Reshaping a nanobody against a bacterial integrase domain

The starting design was a 116-residue nanobody, modelled with its CDR2 and CDR3 loops against strands and a helix of an integrase core domain-containing protein from Bacilli. Nothing here was measured: the structures and binding outcomes are all predictions. Numbering is sequential along each chain, with no antibody scheme.

Target: MSVLVSDLTYVKVGNRWNYICFLIDLYNREIVGYSIGEKKDAALVQRAFASVKYPLGQVKVFHTNRGSEFKNVGIDELLSKYKIKRSLSQKGDPYDNAVAEATFKILKKVV

Starting nanobody: EVQLQASGGGLVQAGGSLRLSCAASRSISRLILMGWYRQAPGKQRELVASIFEDGRTLYPDSVKGRFAISRDNAENTVYLQMNSLKPEDTAVYYCNTITSSGRDFWGQGTQVTVSS

Here is the predicted structure of the unmutated complex.
Amino acid sequence: MSVLVSDLTYVKVGNRWNYICFLIDLYNREIVGYSIGEKKDAALVQRAFASVKYPLGQVKVFHTNRGSEFKNVGIDELLSKYKIKRSLSQKGDPYDNAVAEATFKILKKVV
Amino acid sequence: EVQLQASGGGLVQAGGSLRLSCAASRSISRLILMGWYRQAPGKQRELVASIFEDGRTLYPDSVKGRFAISRDNAENTVYLQMNSLKPEDTAVYYCNTITSSGRDFWGQGTQVTVSS
Repeated sequence: MSVLVSDLTYVKVGNRWNYICFLIDLYNREIVGYSIGEKKDAALVQRAFASVKYPLGQVKVFHTNRGSEFKNVGIDELLSKYKIKRSLSQKGDPYDNAVAEATFKILKKVV
Repeated sequence: EVQLQASGGGLVQAGGSLRLSCAASRSISRLILMGWYRQAPGKQRELVASIFEDGRTLYPDSVKGRFAISRDNAENTVYLQMNSLKPEDTAVYYCNTITSSGRDFWGQGTQVTVSS
């Protein structure tokens, strides 16, 4: 579990939005952590990391888009604690979020 | 590949209760999320309840307090206890799962009909 890929999706449950953060192991394409919340914020992402059952010390790269839920002081401190390098998506980025996008498409179809 | 089998639907009077079950076939991937959705004629499918492998649940306000989702991870089975049923709960109920490989699978529907 060297590279974690993450993105958020939202689902409308009744009249309220809920956001789901997935952490996906890029190489085996497995969801290794997740979180749910009503707010799209750093705390949501931090809870997803806390849910990972495997040692985070094996993670070398955390790859996301440039959303403020990922690019903030709280996440910077978390990544620094585990010595994880930040990677941000751009056109042609080798760490593309295709697996996370496929998962999110499934969730959006059912809401 | 996960196969899902839903059961427990039927006809019930308003105010009554039903319990739906959905058994998933054995899977190499973990069943991260299991849920129940419903679709009434002419309407879009909507989420009724979801439960993660750690037991956290989601409910829309329309069923909150009346419906309870639970799961048995050892048996790969999800349940929906539906209490205080209303005619507007009438729909075909579908179970689904999202696996750790990021794929979703859907069961066949079970009809729930609530008469006034």

The binder's CDR2 covered the target's strand residues Tyr34 and Ile36, while CDR3 reached from target Glu30 and Ile31 to helix residues Ile106 and Leu107. The binder's framework leaned on target Val13 and Val110.

The first candidate changed Arg56 to Gly, Leu58 to Ile and Ser101 to Asn. Arg56 and Leu58 had rested on target Ile36, with Arg56 hydrogen-bonding to its backbone, while Ser101 grazed target Arg29 and Glu30. I'd call the trio a loss for predicted binding. No reliable pose emerged, and no single change could be blamed.

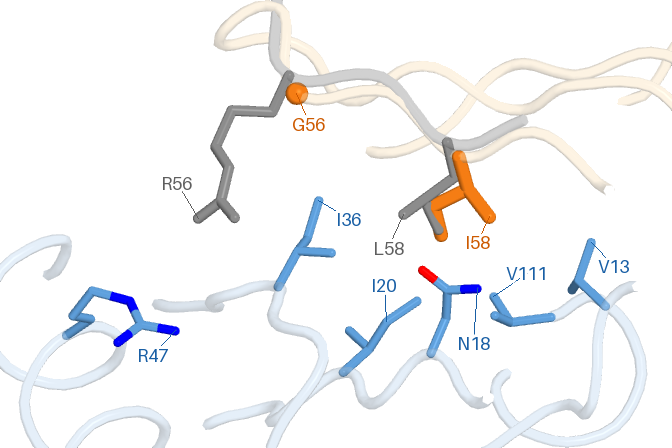
Leu58 to Ile and Arg56 to Gly near target Ile36, with old side chains gray, new ones orange and target residues blue. In every panel, a dashed line is a polar contact in that particular model; only those that persist from model to model count as bonds in the text.

Next came Arg30 to Ala, removing a positive charge in CDR1 that sat near target Lys53. Predicted affinity went down. The pose became uncertain, and the contacts did not explain why relieving an apparent repulsion hurt.

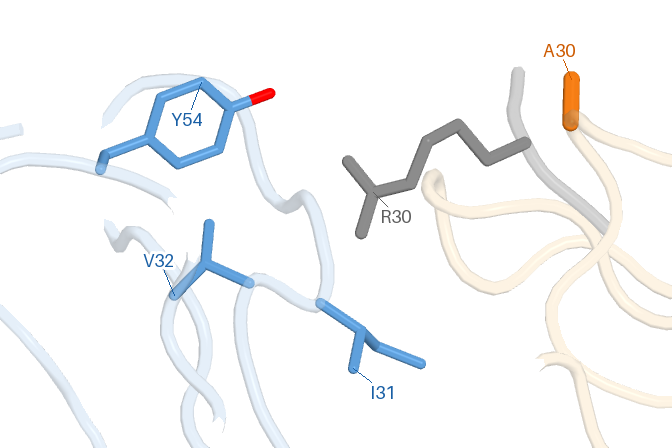
Arg30 to Ala beside target Ile31, Val32 and Tyr54.

Phe52 to Tyr and Arg56 to Asn altered two residues covering target Ile36, with Phe52 also meeting target Tyr34. Owing to the pair, the modelled complex weakened. It had no dependable pose, perhaps because a hydroxyl and a short amide suited this greasy patch poorly.

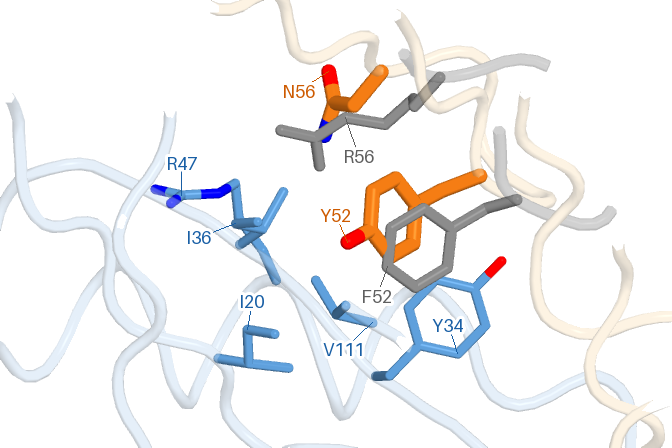
Phe52 to Tyr and Arg56 to Asn near target Tyr34 and Ile36.

Glu53 to Phe replaced a residue that only brushed target Tyr34. This variant was predicted to bind less tightly than the best design so far. Without a trustworthy pose, nothing showed the new ring finding a partner.

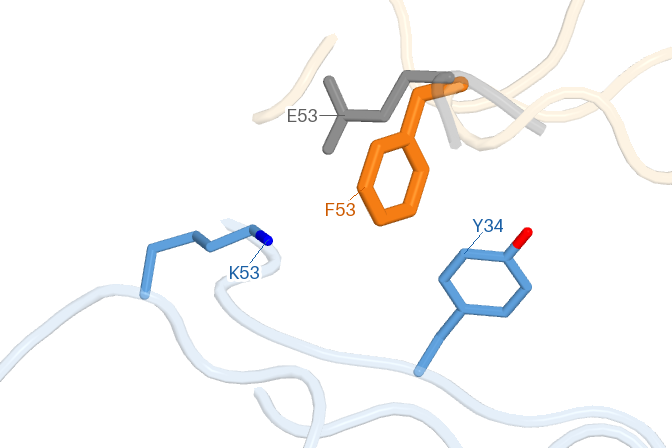
Glu53 to Phe near target Tyr34 and Lys53.

Another candidate combined Phe52 to Trp, Ile98 to Trp and Ser100 to Leu. Phe52 had covered target Tyr34 and Ile36, Ile98 had met target Ile106 and Leu107, and Ser100 had hydrogen-bonded to target Glu30 and Ile31. Together they shifted predicted binding unfavorably. The pose was unresolved, possibly because three larger side chains crowded the interface.

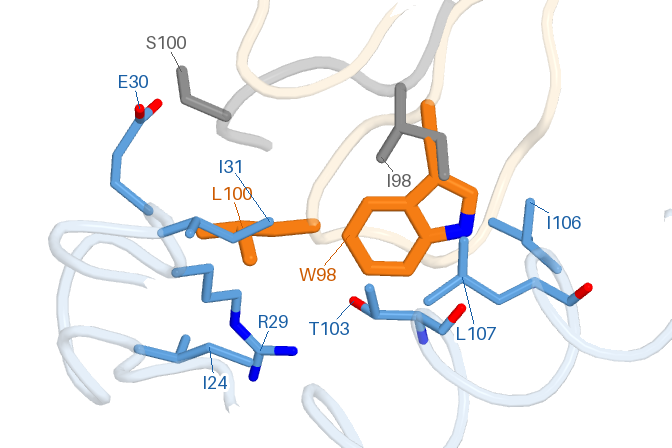
Ser100 to Leu and Ile98 to Trp, laid onto the earlier pose, near target Glu30, Ile31, Ile106 and Leu107.

Arg30 to Glu reversed the charge near target Lys53. I'd count it as a setback for predicted binding. No convincing pose formed, so, as with alanine, simple charge reasoning proved a poor guide.

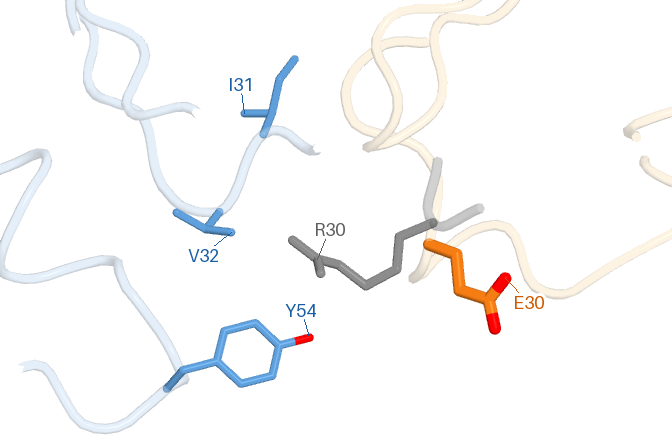
Arg30 to Glu beside target Ile31, Val32 and Tyr54.

Asp54 to Glu, Arg56 to Ser and Ser100 to His came together, at residues that hydrogen-bonded to target Tyr34, Ile36, and Glu30 and Ile31, respectively. Computed affinity fell. The pose was unreliable, and disturbing polar anchors in both loops may have been too much.

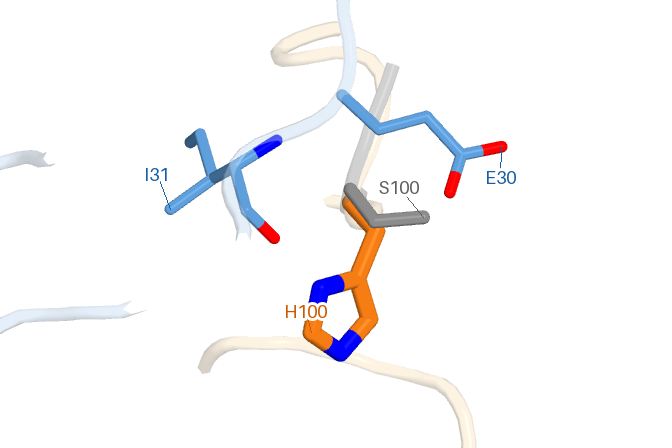
Ser100 to His beside target Glu30 and Ile31.

In CDR3, a candidate changed Ser101 to Leu, Gly102 to Met and Asp104 to Arg. Ser101 had skimmed target Arg29 and Glu30, Gly102 had skimmed target Ile31, Thr103 and Ile106, and Asp104 had rested on that Ile106. With these changes, the modelled complex strengthened greatly, giving a new best design so far.

The pose shifted. Leu101 lay against target Glu30, Met102 nestled among target Ile24, Arg29, Ile31, Thr103 and Leu107, and Arg104 hydrogen-bonded to the backbone of target Val110 and Val111. Ile98 moved off the helix's Ile106 and Leu107 to target Val111. Filling a largely hydrophobic hollow with methionine was a plausible reason, though it was never tested alone.

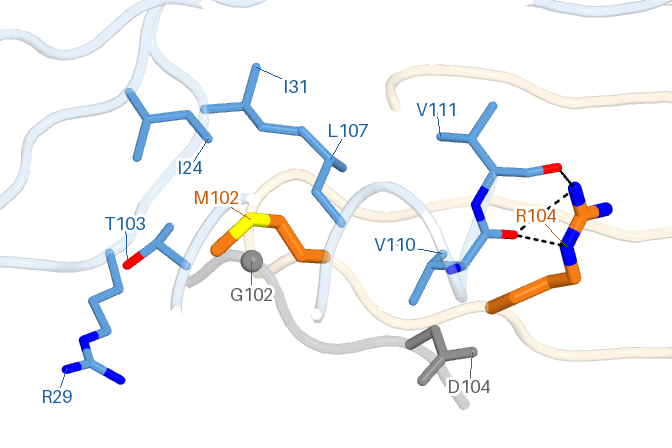
Gly102 to Met and Asp104 to Arg among target Ile24, Ile31, Leu107, Val110 and Val111.

On that new background, Arg56 to Gly removed a side chain resting on target Ile36. The variant was predicted to bind about as tightly and was not kept. Glycine made no steady contact, suggesting arginine had contributed little in this pose.

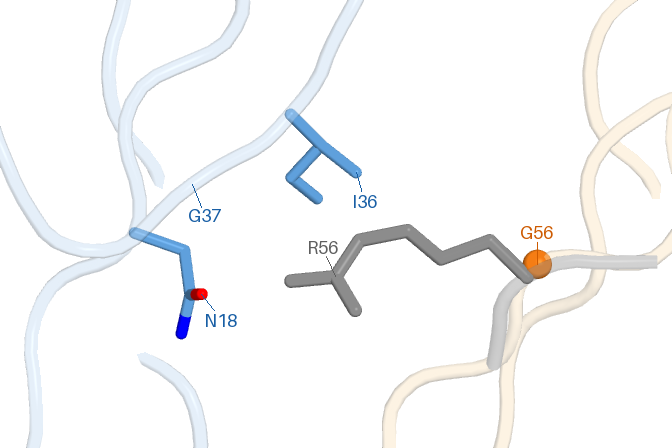
Arg56 to Gly near target Asn18, Ile36 and Gly37.

Then came Glu53 to His, Arg103 to Trp and Arg104 to Phe. Glu53 now lay against target Tyr34 with a backbone hydrogen bond, Arg103 grazed target Val110, and Arg104 bonded to the target's last two residues. The set shifted predicted binding sharply for the worse. No credible pose remained, perhaps because the rings could not be accommodated.

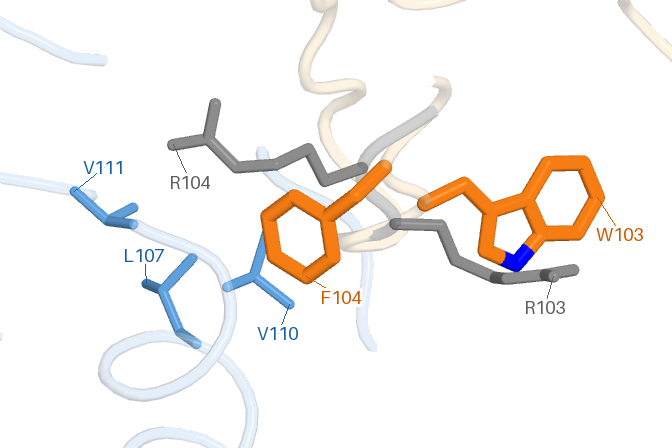
Arg104 to Phe and Arg103 to Trp, laid onto the earlier pose, near target Leu107, Val110 and Val111.

Arg56 to Tyr revisited the residue on target Ile36. I'd call it a winner for predicted binding, and it was carried forward. Tyrosine kept that contact and hydrogen-bonded to target Asn18, while Phe52 gained target Ile20 and Arg104 lost its bond to target Val111. A rigid ring with a polar tip probably used this spot better than arginine or glycine.

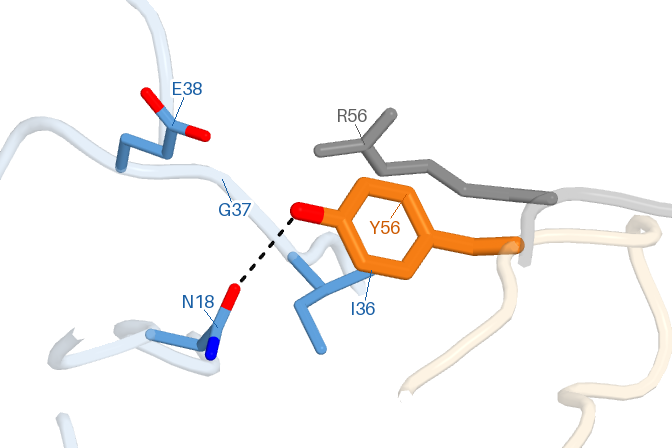
Arg56 to Tyr among target Asn18, Ile36, Gly37 and Glu38.

The following candidate changed Phe52 to Leu, Asp54 to His and Leu58 to Ile. Phe52 had spanned target Ile20, Tyr34 and Ile36, Asp54 had hydrogen-bonded to that Tyr34, and Leu58 had met target Val13 and Asn18. Predicted affinity dropped steeply. Leu52 no longer reached target Ile20, His54 touched target Tyr34 without bonding, and Ile58 traded target Asn18 for Ile36. CDR2 had probably lost its close fit.

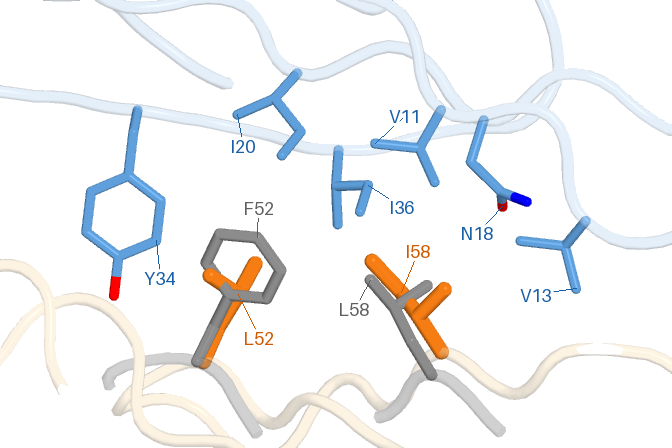
Phe52 to Leu and Leu58 to Ile near target Val13, Ile20, Tyr34 and Ile36.

Ile98 to Leu and Arg104 to Ala altered a residue resting on target Val110 and Val111 and another bonded to that Val110's backbone. Owing to the pair, the modelled complex strengthened, and both were kept. Leu98 settled on target Ile106 and Leu107, while Ala104 hardly touched anything. Elsewhere Leu58 gained target Val111 and Asn96 gained target Val110. Better seating on the helix may have outweighed the hydrogen bonds lost by residues 100 and 104 of the binder.

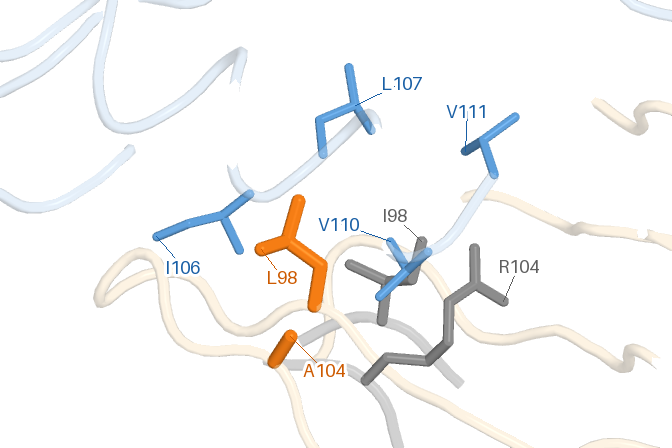
Ile98 to Leu and Arg104 to Ala near target Ile106, Leu107, Val110 and Val111.

Arg103 to Lys swapped a residue that only grazed target Ile106. This variant was predicted to bind about as well and was set aside. Lysine was equally peripheral and kept the charge, which likely explained the tie.

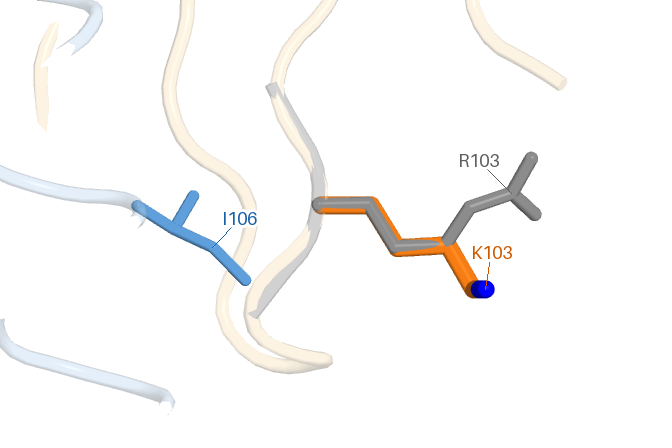
Arg103 to Lys beside target Ile106.

Glu53 to Pro came with Tyr56 to Ile. Glu53 had a backbone hydrogen bond with target Tyr34, and Tyr56 engaged target Asn18, Ile36 and Gly37. In the best design so far, they shifted predicted binding very unfavorably. No firm pose survived. Proline restricts the backbone and isoleucine lacks a hydroxyl, so either could have contributed.

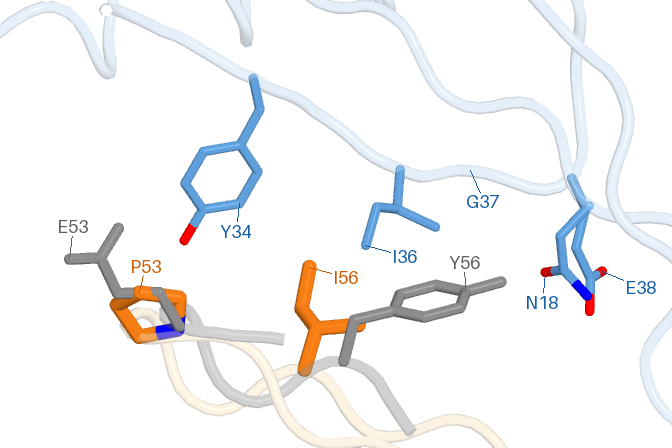
Tyr56 to Ile and Glu53 to Pro near target Asn18, Tyr34 and Ile36.

Arg30 to Gln and Ala104 to Glu replaced light contacts, the former with target Ile31, Val32 and Tyr34, the latter with target Ile106 and Val110. I'd call this pair a loser for predicted binding. Gln30 met target Lys53, and Glu104 formed salt bridges with target Lys108 and Lys109. However, Leu47 left target Val13 and Val111, so exposed charge pairs may have come at the expense of hydrophobic packing.

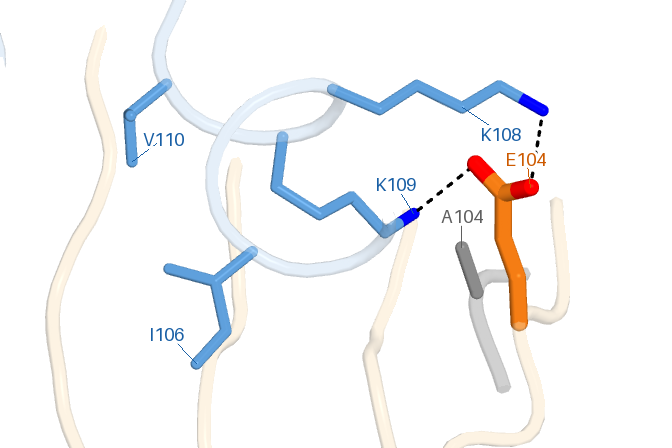
Ala104 to Glu near target Lys108 and Lys109.

Another candidate joined Ile32 to Phe, Phe52 to Leu and Leu101 to His. Ile32 and Phe52 had flanked target Tyr34, with Phe52 also on target Ile36, and Leu101 lay on target Glu30. Computed affinity fell a long way. The replacements kept those contacts and Arg30 gained a salt bridge to target Glu30, but Glu53 and Tyr56 lost their hydrogen bonds to target Tyr34 and Asn18. That hinted at a displaced CDR2.

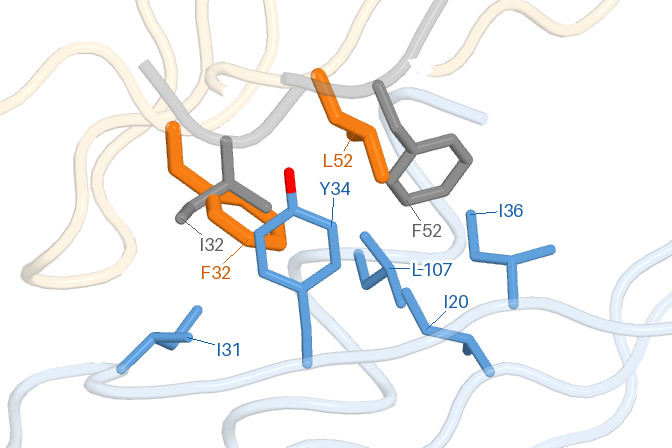
Phe52 to Leu and Ile32 to Phe near target Ile31, Tyr34 and Ile36.

Leu101 to Asn changed the residue on target Glu30 by itself. The modelled complex held about as before, and leucine stayed. Asn101 made only glancing contact, while Ser100 regained its hydrogen bond to target Glu30. Leucine therefore seemed dispensable here.

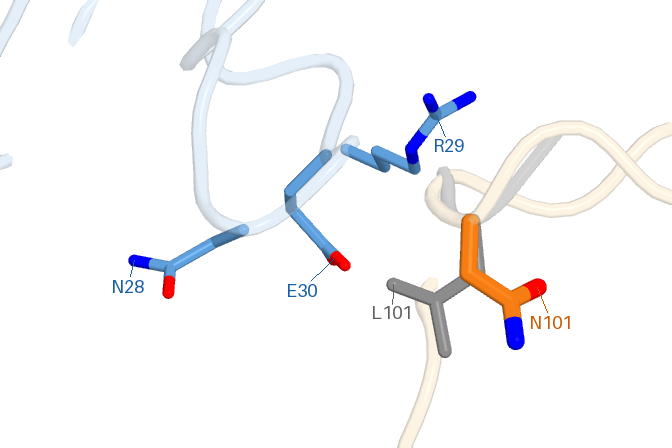
Leu101 to Asn near target Asn28, Arg29 and Glu30.

Ser50 to Tyr enlarged a residue that just brushed target Val110 and Val111. The variant was predicted to bind far less tightly. Tyr50 pressed against both valines and hydrogen-bonded to their backbone, but Tyr56 lost target Asn18 and Gly37, and Leu47 lost target Val111. The ring probably acted as a wedge.

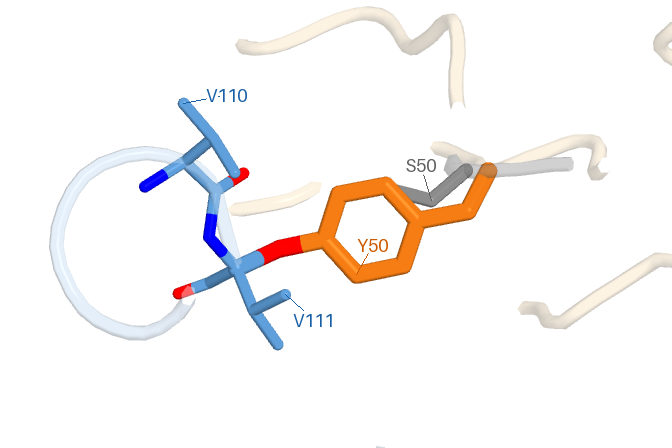
Ser50 to Tyr against target Val110 and Val111.

The best design overall carried Arg56 to Tyr, Ile98 to Leu, Ser101 to Leu, Gly102 to Met and Asp104 to Ala. It had a confidently modelled interface and was predicted to bind far better than the start.

Final nanobody: EVQLQASGGGLVQAGGSLRLSCAASRSISRLILMGWYRQAPGKQRELVASIFEDGYTLYPDSVKGRFAISRDNAENTVYLQMNSLKPEDTAVYYCNTLTSLMRAFWGQGTQVTVSS

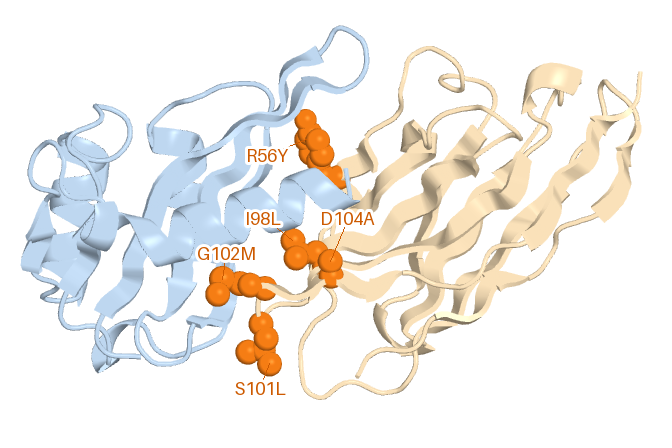
The whole final complex, with the target pale blue, the binder pale orange and the changed side chains as orange spheres.

The predictions favored a binder that gripped two patches. On the target's strands around Asn18, Tyr34 and Ile36, they favored the binder's aromatic Phe52, hydrogen bonds from Glu53 and Asp54, and the polar-tipped ring of Tyr56, with Leu47 and Leu58 covering target Val13 and Val111. Between target Ile31 and the helix, they favored hydrophobic Leu98 and Met102 beside Ser100's backbone hydrogen bond, with a small residue at binder position 104, though these preferences came from combined changes.

Binder positions 101 and 103 tolerated the single swaps tried. The predictions argued against bulk at binder position 50, replacing the binder's Arg30 on charge grounds alone, and any new salt bridge or hydrogen bond that cost the existing fit.